A glutamate lies on a strand of RelE, an mRNA-cleaving toxin from Balneolaceae, placing a negative charge among aromatic and aliphatic side chains. The starting binder, a nanobody, meets it with the backbone of its CDR3 loop. All structures and effects on binding described here come from computation, with no experiment behind them.

Target sequence: MKIIYAISFKKDLSKINDRNTRQQIKRAIQKAKKVDDFKKITNIKSIKGEKNAFRLRAGDYRIGLYLHEDTLELVRVAHRKDIYRLFP

Starting nanobody: QVQLQESGGGLVQPGGSLRLSCAASGRTDSTYAMGWFRQAPGKGREFVASIITFNGRTDYTDSVKGRFTISRDNAKNTMYLQMNNLKPEDTATYYCARADYAGGPYRAERYQHWGQGTQVTVSS

Structure prediction before any mutation:
Amino acid sequence: MKIIYAISFKKDLSKINDRNTRQQIKRAIQKAKKVDDFKKITNIKSIKGEKNAFRLRAGDYRIGLYLHEDTLELVRVAHRKDIYRLFP
Amino acid sequence: QVQLQESGGGLVQPGGSLRLSCAASGRTDSTYAMGWFRQAPGKGREFVASIITFNGRTDYTDSVKGRFTISRDNAKNTMYLQMNNLKPEDTATYYCARADYAGGPYRAERYQHWGQGTQVTVSS
């Protein structure tokens, strides 16, 4: 899958200083990048009421993203307790 | 900062055509959505059409499908809305808008940059 990073995602990520958390986020992104079909992505859930929007799990964190054919647009990253009010 | 300027509005008879233009100036990042919204007096702002810059995908509200066509000229940094077979219910102020990311292009709250609007009036 192709990955594009929104400015909002980069801003969120810059606020996360915990080394283990950053590594879990990196691994989740790299795993998604290596597959050639969205259906092969694991640890992902659709968002009710928002077309092509998903949350990808990275430990206790969630990556809010949009699917555009073969491309994942990463928009937000936050702790699972916070992502619902930030994304979509 | 991004600035947006609409043009091409006017008065037309039912069944007529207009072409709206939206010239953008400022930052031209590679990944964003542009869209057209409209607002009739006493009503909320309604999604009309959108285009995603990196893949060219378009979306339309149901009431304009087959009649309106959104397009973009990358070289001119300009978006267009071709409006054919216009109806009295298409009468509104039309706004162009830009979102800083491409997902969710039908929601007005996703757009950070707005033009001032151009009036379209469809009347006999």

Numbering runs sequentially along each chain and follows no antibody scheme. The glutamate is RelE's Glu73, hydrogen-bonded by the binder's Ala102 and Gly103. Each round is compared with the reference, the best design so far, and every swap is in the binder.

## Round 1: N55V, Y101K and G103V

Combining N55V in CDR2 with Y101K and G103V in CDR3 makes predicted binding far weaker. In the reference, Asn55 grazes RelE's His68, Tyr101 packs against its Tyr66 and Val75, and Gly103 bonds to its Glu73. The variant has no reliable pose. Lost aromatic packing or a crowded loop could each be responsible.

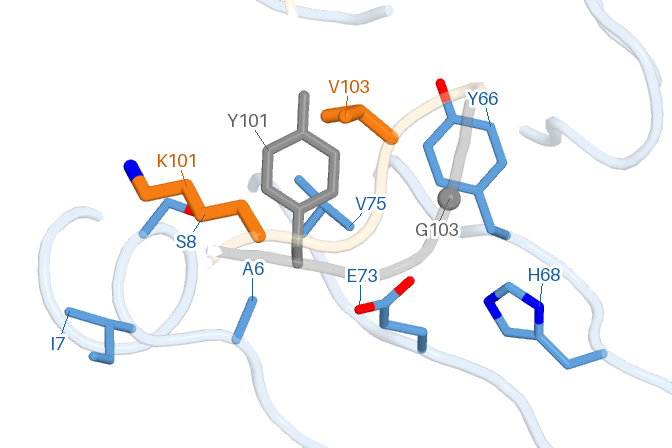
Y101K and G103V laid onto the earlier pose near RelE's Tyr66, Glu73 and Val75, with old side chains gray, new ones orange and target residues blue. Dashes in these pictures mark polar contacts in a single prediction; only those that persist from model to model count as bonds in the text.

## Round 2: R110N

With R110N alone, predicted affinity falls steeply. Arg110 of CDR3 rests against RelE's Pro88, and with asparagine the complex cannot be placed confidently. The shorter, neutral side chain may lack the necessary reach or charge.

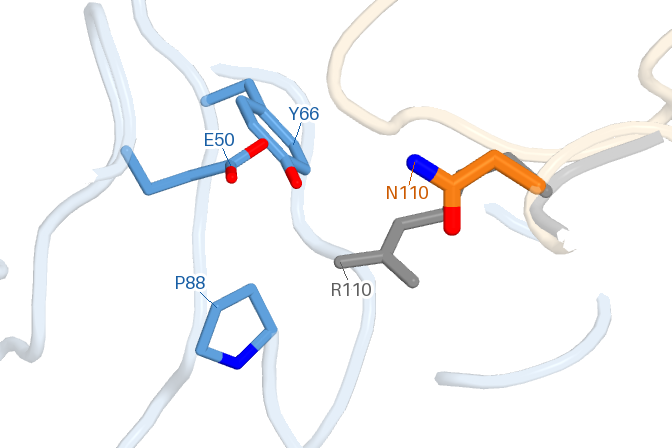
R110N overlaid on the earlier pose, beside RelE's Glu50, Tyr66 and Pro88.

## Round 3: Y101L and Y106W

The CDR3 pair Y101L and Y106W gives much weaker predicted binding and no dependable pose. Leucine is hydrophobic but lacks the flat ring that Tyr101 sets against RelE's Tyr66 and Val75. Tryptophan enlarges a residue that only brushes RelE's Lys51. Their effects cannot be separated.

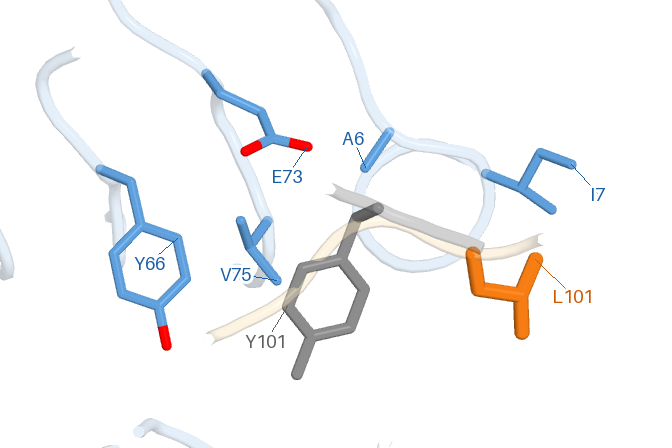
Y101L with RelE's Tyr66, Glu73 and Val75.

## Round 4: S30G, R107K and R110Y

Predicted affinity drops sharply with S30G, R107K and R110Y, and the pose becomes uncertain. Ser30 in CDR1 has no steady partner, but CDR3's Arg107 forms a salt bridge with RelE's Glu50 and a hydrogen bond to its Gly49 backbone. Lysine keeps the charge with less hydrogen-bonding capacity, while tyrosine removes the charge at 110. Either might contribute.

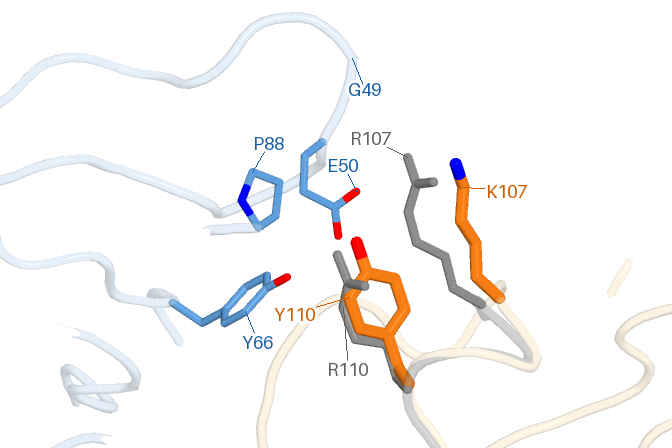
R107K and R110Y placed on the earlier pose, near RelE's Gly49, Glu50 and Pro88.

## Round 5: F54R and G104R

F54R and G104R together weaken predicted binding greatly, leaving no trustworthy pose. Phe54 of CDR2 lies against RelE's Ile4, His68 and Thr71, where a charged side chain probably packs poorly. Gly104 of CDR3 skims RelE's Glu50 and Tyr66, and may lack room for arginine.

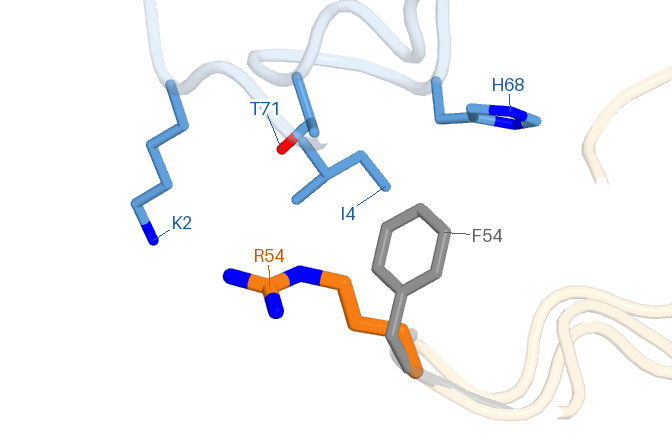
F54R superposed on the earlier pose, by RelE's Ile4, His68 and Thr71.

## Round 6: Y101W, A102K and G104N

Under Y101W, A102K and G104N, predicted affinity falls a long way. All three add bulk to the stretch of CDR3 that meets RelE's Tyr66, Glu73 and Val75. Lysine could in principle pair with that glutamate, but no convincing pose emerges, perhaps because the enlarged loop no longer fits.

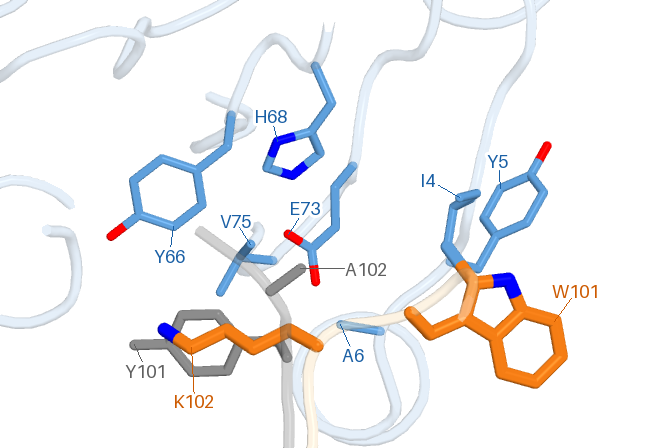
Y101W and A102K near RelE's Tyr66, His68, Glu73 and Val75.

## Round 7: G103E

G103E by itself leaves predicted binding far weaker, without a settled pose. Gly103 bonds through its backbone to RelE's Glu73, and a side chain may disturb that geometry, as valine might have in round 1. Repulsion from RelE's nearby glutamates could add to the cost.

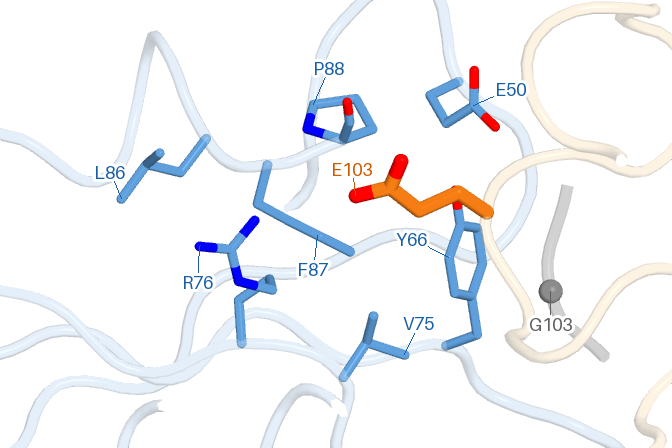
G103E on the earlier pose, among RelE's Glu50, Tyr66, Val75 and Phe87.

## Round 8: S30G, T53S and A99S

Predicted affinity rises with S30G, T53S and A99S, and all three are carried forward. These positions, one in each CDR, have no steady contact with RelE before or after. An effect on loop shape is plausible, but the contacts do not explain the gain.

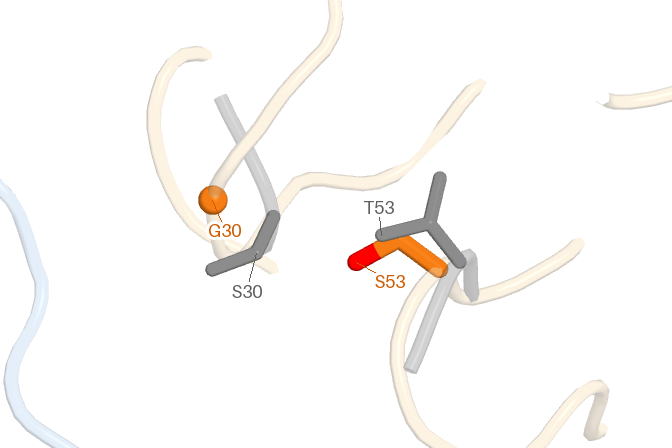
S30G and T53S, with the old binder laid onto the new pose and no target residue close enough to draw.

## Round 9: G56N and R110Y

Pairing G56N with R110Y lowers predicted affinity severely, and no firm pose remains. Gly56 of CDR2 has no lasting target contact. In the new reference, however, Arg110 makes a salt bridge with RelE's Glu50 and a hydrogen bond to its Tyr66, besides touching Pro88. Tyrosine cannot supply that salt bridge.

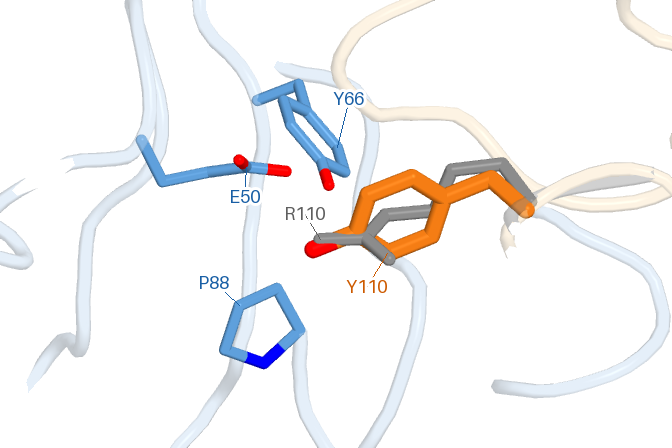
R110Y mapped onto the earlier pose, near RelE's Glu50, Tyr66 and Pro88.

## Round 10: R57H, Y101V and G103D

Predicted binding is much weaker with R57H, Y101V and G103D, and the pose is unresolved. Arg57 of CDR2 only grazes RelE's Glu69. Likelier causes are the loss of the ring against RelE's Tyr66 and Val75 and the new acid near its Glu73, though neither is isolated.

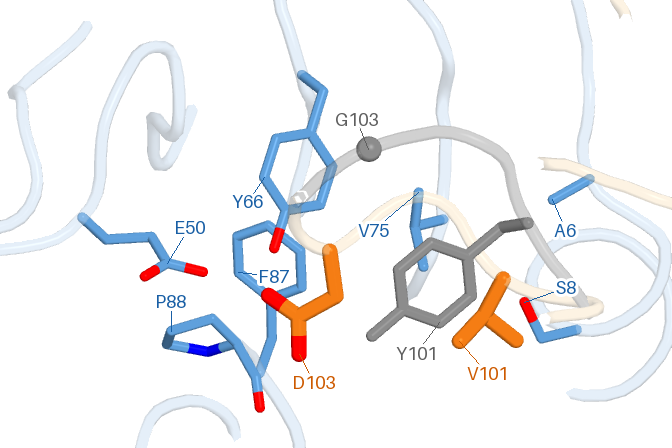
Y101V and G103D laid over the earlier pose, with RelE's Glu50, Tyr66 and Val75.

## Round 11: I52L

I52L leaves predicted affinity essentially unchanged and is not kept. Both isomers only brush RelE's His68, so the branching of this CDR2 side chain seems to matter little here.

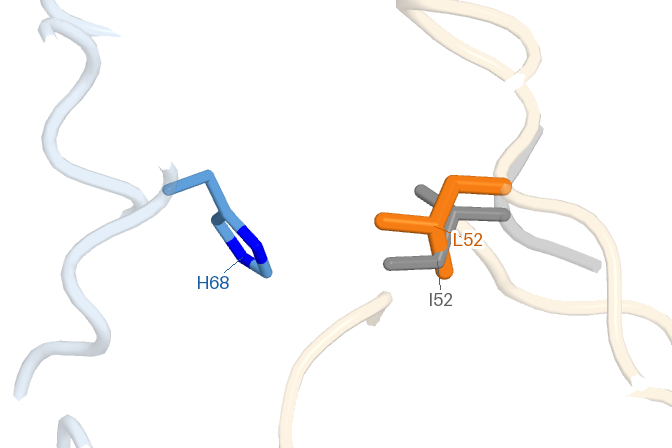
I52L beside RelE's His68.

## Round 12: R27K

Predicted binding holds level with R27K, and the reference stands. Arg27 of CDR1 packs against RelE's Ile7, whereas lysine makes no steady contact, suggesting that this packing contributes little.

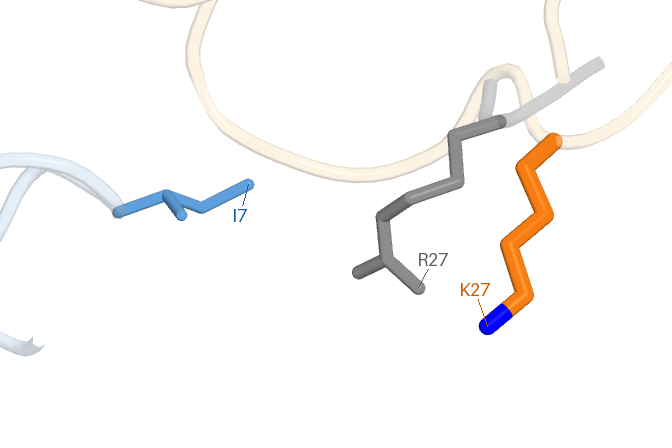
R27K next to RelE's Ile7.

## Round 13: R110Y

On its own, R110Y brings a large fall in predicted affinity and no reliable pose. It is therefore enough to account for round 9. Like asparagine, tyrosine is neutral, so arginine's charge and reach toward RelE's Glu50 and Tyr66 may be what both lack.

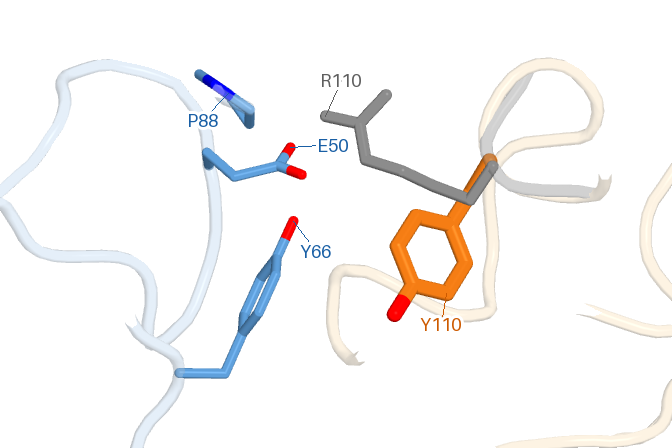
R110Y set on the earlier pose, with RelE's Glu50, Tyr66 and Pro88.

## Round 14: I52L and Q112D

Together, I52L and Q112D strengthen predicted binding, and the pair enters the reference. Neither new residue contacts RelE steadily. Elsewhere, the binder's Asp29 gains packing and a salt bridge with RelE's Lys10, and its Thr31 bonds backbone to backbone with RelE's Tyr5, while Arg110 leaves the target's Pro88. Since I52L alone was neutral, Q112D in CDR3 probably acts indirectly, perhaps in concert with it.

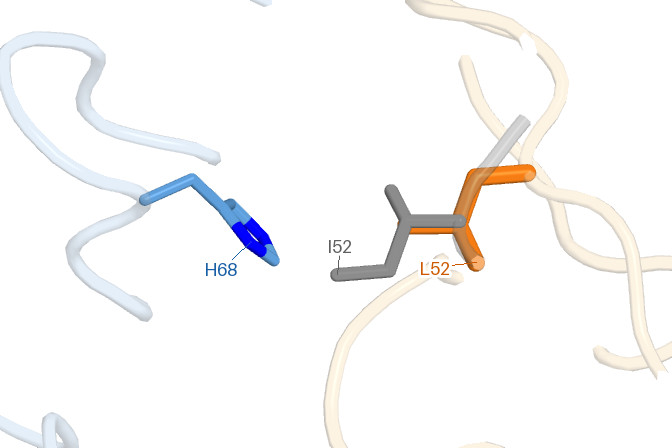
I52L near RelE's His68.

## Round 15: Y101H

Y101H sends predicted affinity sharply down, with no dependable pose. Histidine retains an aromatic ring, but a smaller, more polar one, which probably covers RelE's Tyr66 and Val75 less well. This is the only swap at 101 tested alone.

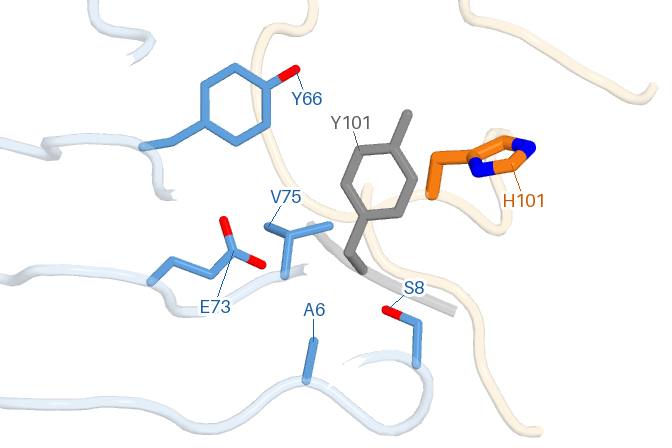
Y101H facing RelE's Tyr66, Glu73 and Val75.

## Round 16: F54M and R57S

F54M with R57S yields far weaker predicted binding and an uncertain pose. Flexible methionine replaces the ring lying on RelE's Ile4 and His68, and serine cannot keep the salt bridge that Arg57 now makes with RelE's Glu69. Either loss could matter.

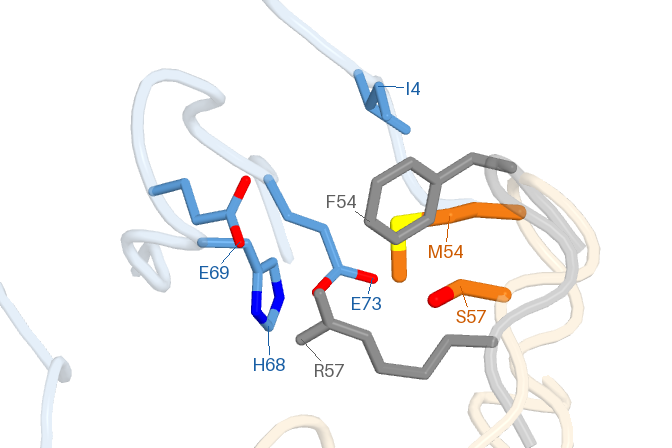
F54M and R57S by RelE's Ile4, His68 and Glu69.

## Round 17: Y106P

With Y106P, predicted affinity rises greatly, and the swap is retained. Neither tyrosine nor proline has a steady target contact here, and the binder's Arg110 even loses its hydrogen bond to RelE's Tyr66. The contacts leave the gain unexplained, though proline may stiffen CDR3 in a favorable shape.

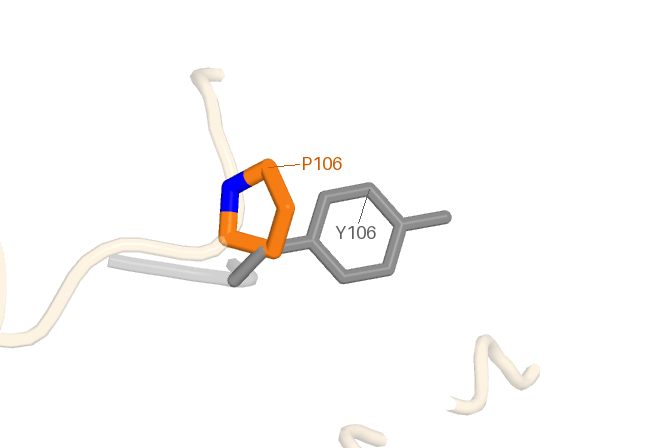
Y106P, with no target residue near enough to be drawn.

## Round 18: R98V

R98V makes predicted binding far weaker. Arg98, at the base of CDR3, only grazes RelE's Ile7, and valine has no steady contact. Yet the binder's Thr28 loses its packing on Ile7, and its Asp100 loses a backbone hydrogen bond to RelE's Ser8. Its Asp29 trades packing on RelE's Lys10 for a backbone hydrogen bond. Arginine may thus help position both CDR1 and CDR3.

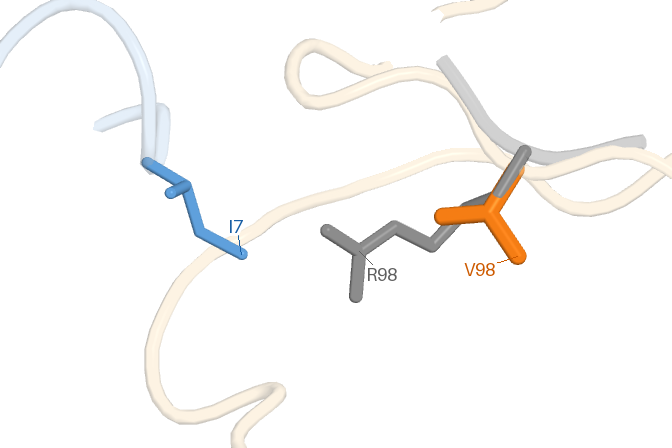
R98V beside RelE's Ile7.

## The resulting design

The best design comes from round 17 and carries S30G, I52L, T53S, A99S, Y106P and Q112D. Its modelled interface is confident, and its predicted binding is far stronger than at the start.

Final nanobody: QVQLQESGGGLVQPGGSLRLSCAASGRTDGTYAMGWFRQAPGKGREFVASILSFNGRTDYTDSVKGRFTISRDNAKNTMYLQMNNLKPEDTATYYCARSDYAGGPPRAERYDHWGQGTQVTVSS

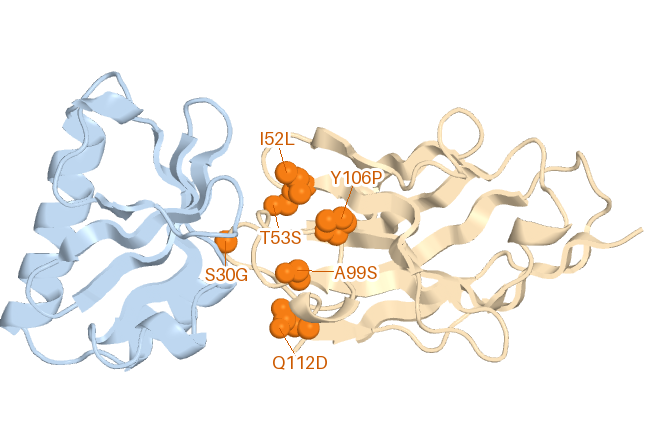
The whole final complex, with RelE pale blue, the binder pale orange and side chains that differ from the start as orange spheres.

Against RelE's strands, the predictions favor tyrosine at binder position 101, covering Tyr66 and Val75, and small residues at 102 and 103, whose backbones meet Glu73. Phenylalanine at 54 suits the target's Ile4 and His68, although it was never replaced alone.

Near RelE's first helix, the favored binder offers acids and backbone hydrogen bonds. Its Asp29 pairs with the target's Lys10, and its Asp100 with Lys11 and the backbone of Ile7 and Ser8. Its Thr31 bonds to RelE's Tyr5, Ile7 and Glu73, while its Thr28 and Tyr32 pack against Ile7.

The predictions argue against histidine at 101, an acidic side chain at 103, and giving up Arg98 or Arg110, even though neither arginine is a main contact in the final complex. They favor keeping the contacting residues and adjusting the loops around them, above all with proline at 106.